Shaping a nanobody against a FixG immunoglobulin-like domain

The target was a FixG C-terminal immunoglobulin-like domain-containing protein from a Cytophagales bacterium. Its site combined a patch of strands with neighbouring loops.

Target sequence: MVSLLLLRSDVETSILRTPGMTYQVREDGRISNLYNVSMLNKTTEELPLRLELVSPAGELSWVGDGISHVEQQASAEGTLFMIIDKQNLNPMKTEVEVAVYRGEELIETVKTNFMGPF

Starting nanobody (126 residues, numbered sequentially rather than by an antibody scheme): QVQLQESGGGLVAAGGSLRLSCAASGNIDGIGIMGWYRQAPGKERELVASIILNEFTFYADSVKGRFTISRDNAKNTVYLAMASLKPEDTAVYYCAAGRLRPGSPISFLAKDMDYWGQGTQVTVSS

Predicted structure:
Amino acid sequence: MVSLLLLRSDVETSILRTPGMTYQVREDGRISNLYNVSMLNKTTEELPLRLELVSPAGELSWVGDGISHVEQQASAEGTLFMIIDKQNLNPMKTEVEVAVYRGEELIETVKTNFMGPF
Amino acid sequence: QVQLQESGGGLVAAGGSLRLSCAASGNIDGIGIMGWYRQAPGKERELVASIILNEFTFYADSVKGRFTISRDNAKNTVYLAMASLKPEDTAVYYCAAGRLRPGSPISFLAKDMDYWGQGTQVTVSS
């Protein structure tokens, strides 16, 4: 059990596109998708957590206050936009990587899909 | 309980304009999603436009650039301004509302909306 404990994640993050909505083309020409985010804190301490879009280049923007801290042994939910220039997208689907930080420490990366025009 | 009342539907010639209204009443605290869906005969109800927190708007591709959703918070009323109407826009238009619940994911599927109006008919003649 030692090796399993050494590999156990302190946080579980889920980032999934909202059902019933595809992409939107912004007035500035960039493409946006809307995501439901869930972050589970498995530790015994409140964690300051943040998300950063690693690839492709783009922007994350929370709907409302977003998730900045997650209570011990609890989860938090939020909704955010990913906004990506069309030139950085593959036709139809693009894989997105999002980094999860605890303060300055990278604790995981999460992959999800971004829908764009064909 | 929330009640939604649509108005503004009718018959209009192709290329014309209409403005739909949806007044919300009742226990409206926590309503953060309002939008319009439409259903043509023999088809499923589909999203037309939505507004979240009076700030973020979404449009179906088929109506983008022709329809505009807006909200008047003082009147708790959502509007759908429809321009350049086409015969394929003919449908019953429904106002829908959803609560933003802390800790719950958001969905725009018709089955996941909390409240519905009775609908207003829009008919676009060619």

All structures were computed, and every verdict on binding is a prediction from a modelled interface, not a measurement.

Initially, the binder's CDR2 lay against target Met21, Gln24, Leu34, Val63 and Phe81, while CDR3 met the Thr18 to Met21 loop, Leu34, Asn36 and Thr79. Each round mutated the best design so far, called the template. Mutations always refer to the binder.

In round 1, the Phe108Met variant was predicted to bind far less avidly than the template. Phe108, in CDR3, had packed against target Thr18, Gly20, Met21 and Leu34, with a hydrogen bond between its backbone and that of Pro19. The variant had no reliable pose, suggesting that flexible methionine replaced the ring poorly.

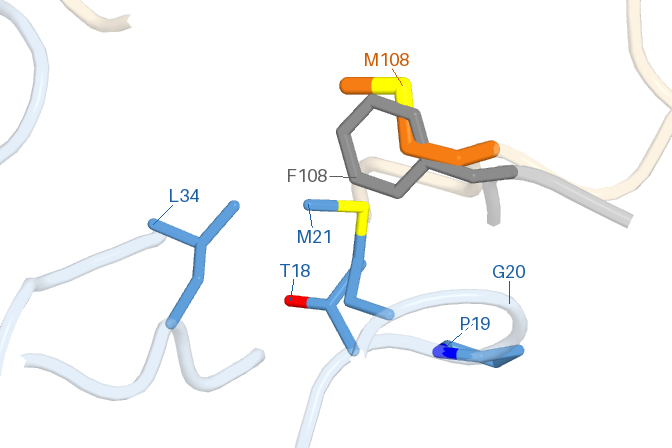
Phe108Met beside target Thr18 to Met21 and Leu34, with the old side chain gray, the new one orange and target residues blue. The close-ups each come from a single predicted structure, whose polar contacts are dashed; the text goes by what most predictions agree on, which may be fewer bonds.

Round 2 combined Phe56Leu, Gly103Lys, Pro105Ala and Phe108Asn, and predicted binding fell sharply. Phe56 had covered target Val63 and Phe81, Pro105 had rested on Asn36, and Gly103 had grazed Glu77. Losing two rings may have cost too much packing, but the model gave no dependable complex, and no mutation could be singled out.

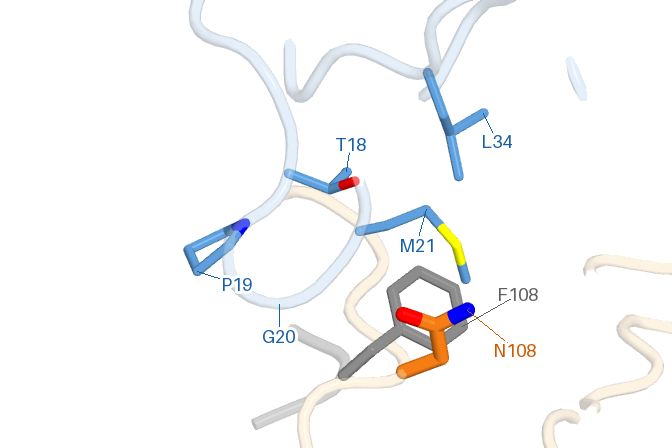
Phe108Asn, overlaid on the earlier pose, near target Thr18 to Met21 and Leu34.

With Phe58Pro in round 3, the binder was expected to hold far more weakly. This CDR2 ring had touched target Met21, Gln24, Leu34 and Phe81. Proline lacks its reach and constrains the backbone, either of which might explain why the variant could not be placed with confidence.

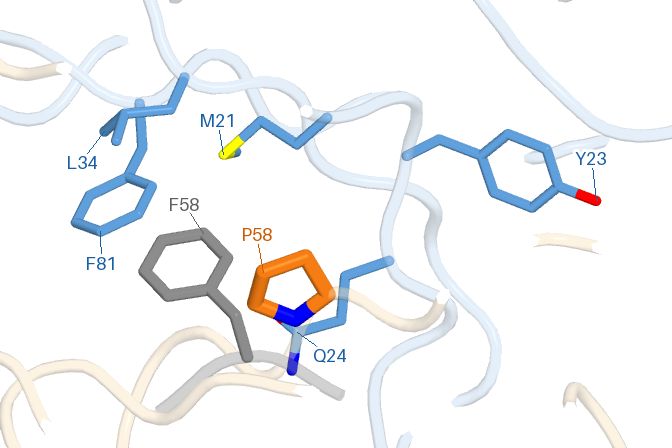
Phe58Pro near target Met21, Gln24, Leu34 and Phe81.

In round 4, Ile106Asn rendered the modelled binder much less sticky. Ile106 had packed against target Thr79 and hydrogen-bonded through its backbone to Asn36. No convincing pose remained, perhaps because a polar amide suited this spot less than a branched hydrocarbon.

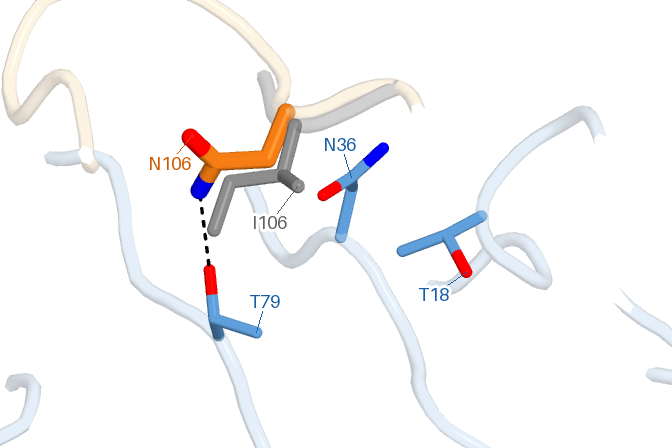
Ile106Asn near target Thr18, Asn36 and Thr79.

Ser107His, in round 5, was predicted to be a large setback. The small serine had sat against target Pro19. Histidine may have crowded that loop, although the uncertain pose could not confirm it.

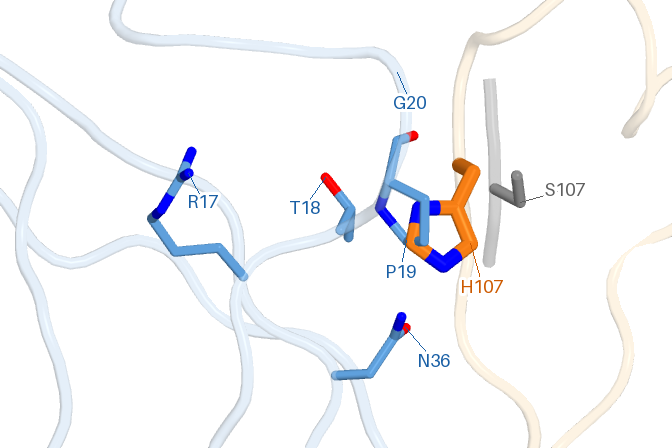
Ser107His, overlaid on the earlier pose, beside target Arg17 to Gly20 and Asn36.

In round 6, the variant carrying Phe56Ile, Phe58His, Gly103Ala and Phe108Trp was expected to bind far less avidly. It replaced the phenylalanines covering target Met21, Leu34, Val63 and Phe81 all at once and had no trustworthy pose. Keeping rings at 58 and 108 was evidently not sufficient.

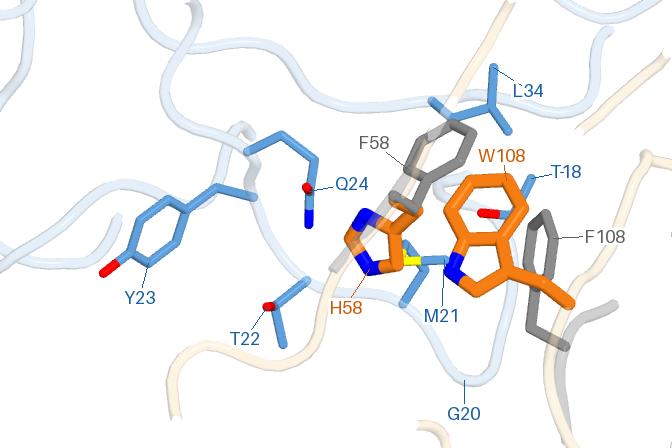
Phe108Trp and Phe58His, overlaid on the earlier pose, near target Thr18, Met21, Gln24 and Leu34.

After Phe58Tyr, Ser104Ile, Phe108Leu and Leu109Lys in round 7, predicted binding was greatly reduced. Ser104 had only brushed target Glu77, while Leu109 had packed against Pro19 and Gly20. A charge on that uncharged loop was one possible cause, but the complex was too uncertain to apportion blame.

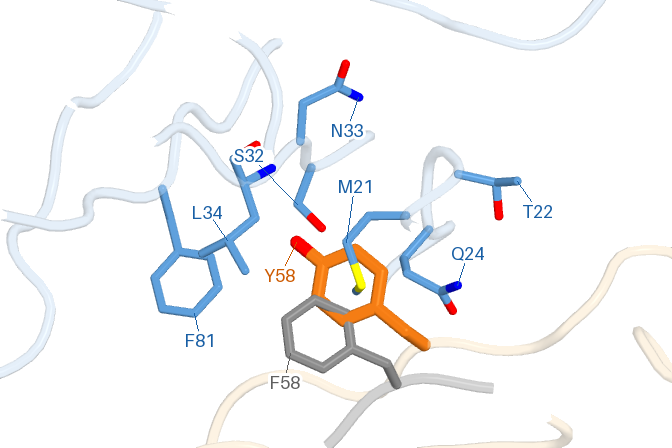
Phe58Tyr near target Met21, Thr22, Gln24, Leu34 and Phe81.

Given Phe58Thr and Gly103Arg in round 8, the binder was predicted to attach far more weakly. Threonine was probably too short to span target Met21 and Phe81 as the ring had. Arginine might in principle pair with Glu77, but no credible pose emerged to show this.

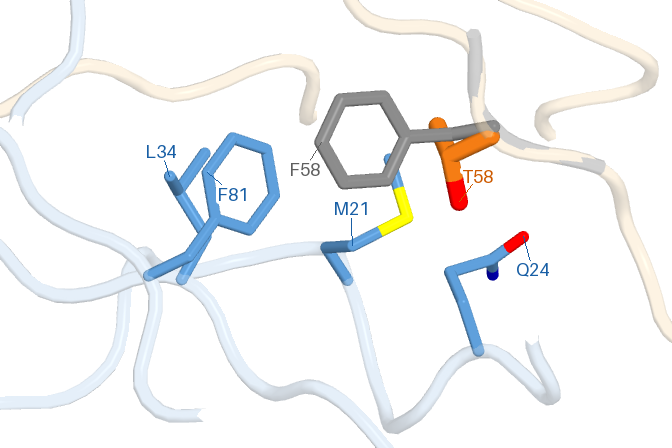
Phe58Thr, overlaid on the earlier pose, near target Met21, Gln24, Leu34 and Phe81.

In round 9, Tyr59Phe, Ser107Arg, Phe108Ser and Leu109Gln made the modelled binder much less sticky. Tyr59 had bonded to target Gln24 through its backbone, which phenylalanine shares. The unsettled pose more plausibly reflected the other mutations, which lined the Pro19 loop with polar side chains.

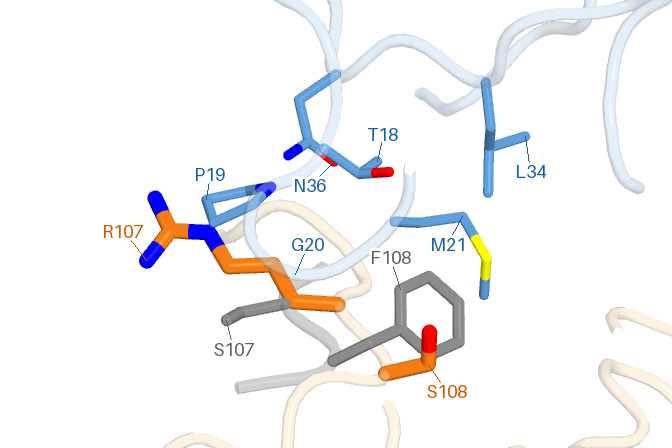
Phe108Ser and Ser107Arg, overlaid on the earlier pose, near target Thr18 to Met21, Leu34 and Asn36.

Leu53Phe, in round 10, was a predicted improvement. Both side chains at this CDR2 position packed against target Val63, and the broader ring probably covered it better. Elsewhere, binder Ile106 gained contact with Thr18. This variant became the template.

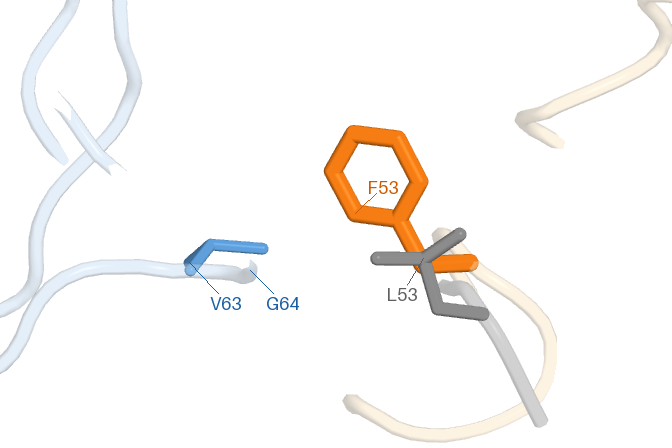
Leu53Phe beside target Val63 and Gly64.

In round 11, the variant with Phe56Ile, Phe58Leu, Ile106Val and Leu109Ser was expected to bind far less avidly than the new template. The old residues had touched target Val63, Phe81, Met21, Thr79 and Pro19, among others. Every replacement was smaller, so thinner packing may explain the lack of a stable placement.

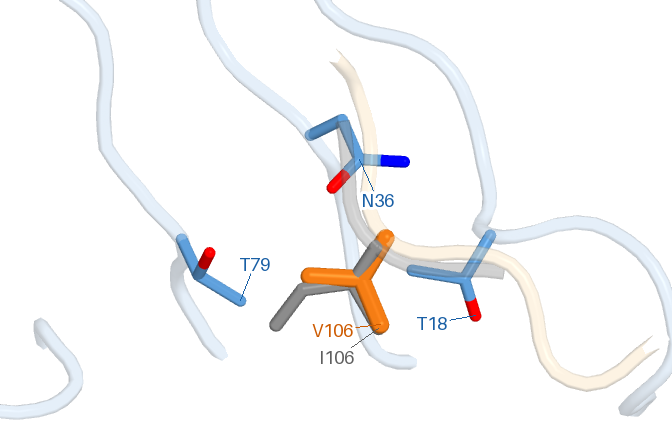
Ile106Val, overlaid on the earlier pose, near target Thr18, Asn36 and Thr79.

After Met34Ile in round 12, predicted binding improved. Neither residue at this CDR1 position steadily touched the target. Binder Leu47 lost contact with target Met21, and binder Phe58 with target Leu34, so the contacts did not explain the gain. The branched side chain may have helped by altering the nanobody's internal packing. The mutation was carried forward.

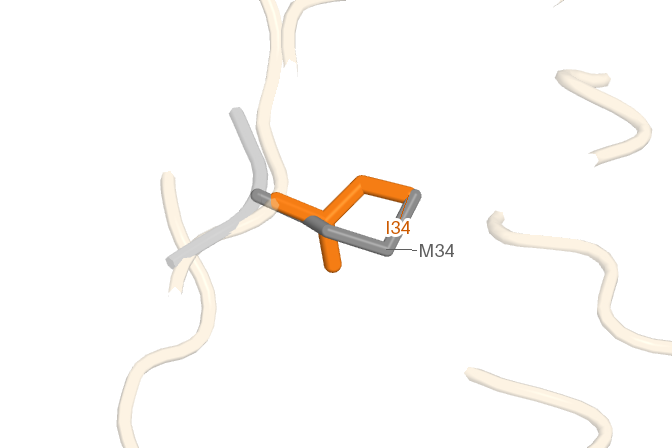
Met34Ile, with no target residue close enough to be drawn.

With Phe108Leu alone in round 13, the binder was predicted to hold far more weakly. The ring had still reached target Thr18, Gly20, Met21 and Leu34, and the variant lacked a reliable pose. Smaller leucine apparently could not replace that packing unaided.

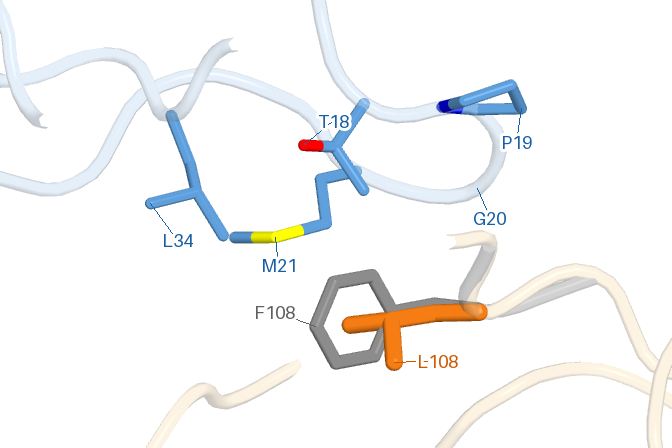
Phe108Leu near target Thr18 to Met21 and Leu34.

In round 14, Phe58Tyr and Phe108Leu together left the modelled binder about as sticky as the template, which was retained. Leu108 kept the backbone bond to target Pro19 and the packing on Gly20 and Met21, but lost Thr18 and Leu34. Tyr58 still lay against Met21 and Gln24, and now hydrogen-bonded to both the backbone and side chain of Thr22. Binder Ile52 also reached Met21. Since only the tyrosine distinguished this variant from the previous one, its hydroxyl probably compensated for the smaller residue at 108.

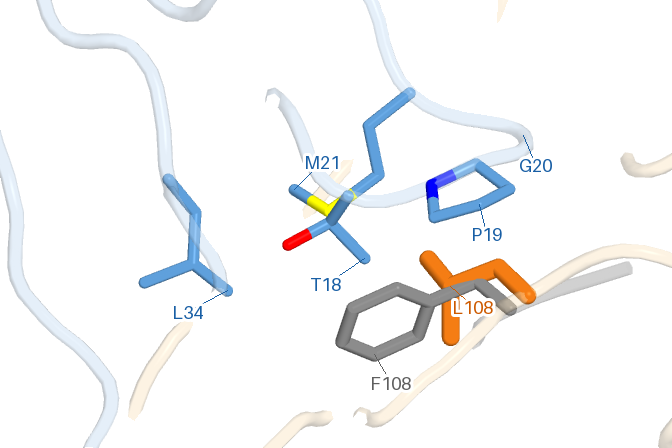
Phe108Leu beside the target's Thr18 to Met21 loop and Leu34.

Round 15 combined Ile34Met, Phe53Leu, Phe58Tyr and Arg101Thr, a predicted setback. Tyr58 again bonded to target Thr22, although it no longer packed against Gln24. Leu53 still touched Val63, and positions 34 and 101 had no steady target contact before or after. Undoing two earlier gains plausibly outweighed any benefit from the tyrosine.

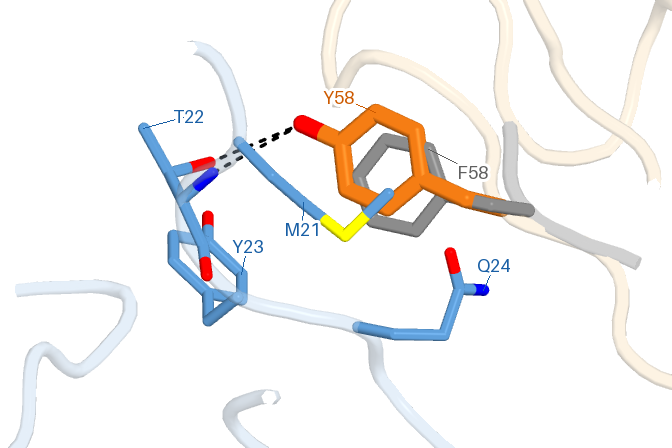
Phe58Tyr beside target Met21 to Gln24.

In round 16, the variant with Phe58Tyr, Gly98Arg, Arg101Gly and Phe108Leu was predicted to bind more avidly, and it became the template. Tyr58, Leu108 and Ile52 made the same contacts as in round 14, so the advantage pointed to the added CDR3 pair. Yet position 98 made no steady target contact, and Gly101 merely skimmed Glu77. The pair may have favored a better loop shape, but their separate effects were unknown.

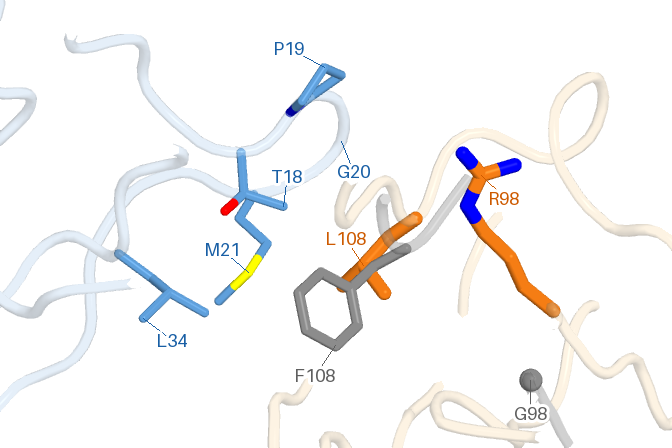
Phe108Leu and Gly98Arg, with target Thr18 to Met21 and Leu34.

After Ser107Tyr in round 17, predicted binding dropped steeply, leaving no dependable pose. As with histidine, a bulky ring had replaced the serine against target Pro19. Both results suggested that there was little room here.

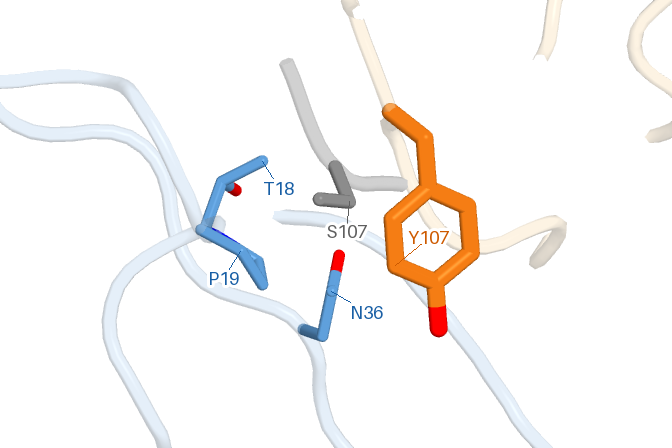
Ser107Tyr near target Thr18, Pro19 and Asn36.

With Tyr59Phe and Ile106Val in round 18, the binder was expected to bind more strongly, and both mutations were kept. Position 59 only grazed target Gln24 before and after. Val106 gave up Thr79 but retained packing on Thr18 and the backbone bond to Asn36, while binder Gly103 gained a backbone hydrogen bond to Glu77. A shorter side chain may have let CDR3 settle differently, though neither mutation was tested alone.

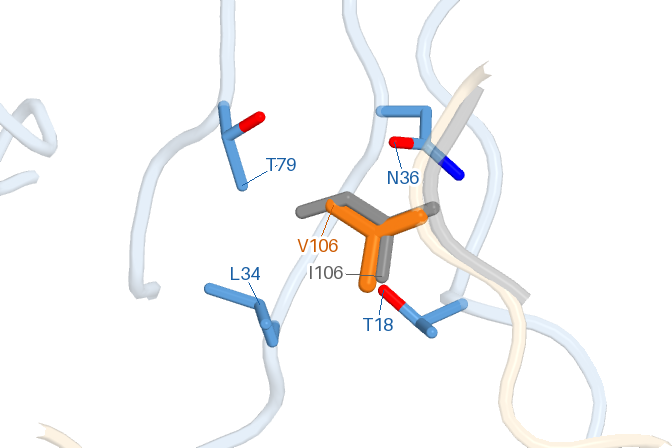
Ile106Val near target Thr18, Leu34, Asn36 and Thr79.

The round 18 design was the best overall, with a confidently modelled interface and far better predicted binding than the start. It carried Met34Ile, Leu53Phe, Phe58Tyr, Tyr59Phe, Gly98Arg, Arg101Gly, Ile106Val and Phe108Leu.

Final sequence: QVQLQESGGGLVAAGGSLRLSCAASGNIDGIGIIGWYRQAPGKERELVASIIFNEFTYFADSVKGRFTISRDNAKNTVYLAMASLKPEDTAVYYCAARRLGPGSPVSLLAKDMDYWGQGTQVTVSS

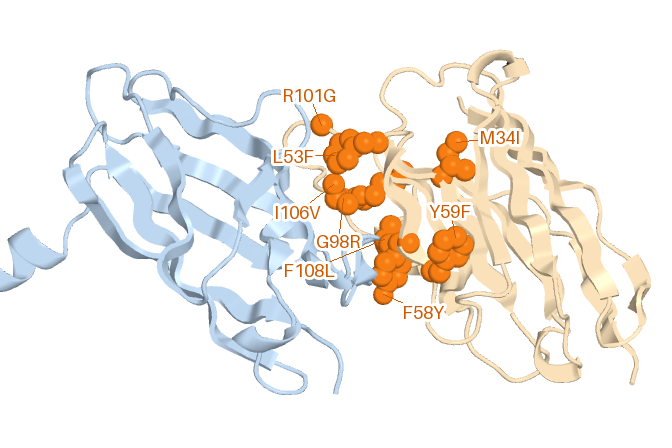
The final complex, with the target pale blue, the binder pale orange and side chains differing from the start shown as orange spheres.

For this target, the predictions favored an aromatic CDR2. Binder Phe53 covered target Val63 and Thr79, Phe56 covered Val63 and Phe81, and Tyr58 packed against Met21 and Gln24 while hydrogen-bonding to Thr22. Beside them, Ile52 met Met21 and Leu34, and the backbone of Thr57 bonded to Gln24.

In CDR3, they favored a compact, mostly nonpolar surface: Pro105 against target Asn36, a branched hydrophobic residue at 106, small serine at 107, and Leu109 against Pro19 and Gly20. Position 108 suited phenylalanine, or leucine when accompanied by Tyr58. Backbone bonds from 103, 106 and 108 secured the loop to Glu77, Asn36 and Pro19. Away from the main contacts, Ile34 and the Arg98 and Gly101 pair were also preferred.

The predictions disfavored rings at 107, asparagine at 106, methionine at 108 and proline at 58. Replacing Phe56 or making 108 or 109 polar also looked risky, though these were tried only in combinations. Such evidence needs care, since several mutations in the best design had first appeared in variants predicted to bind poorly.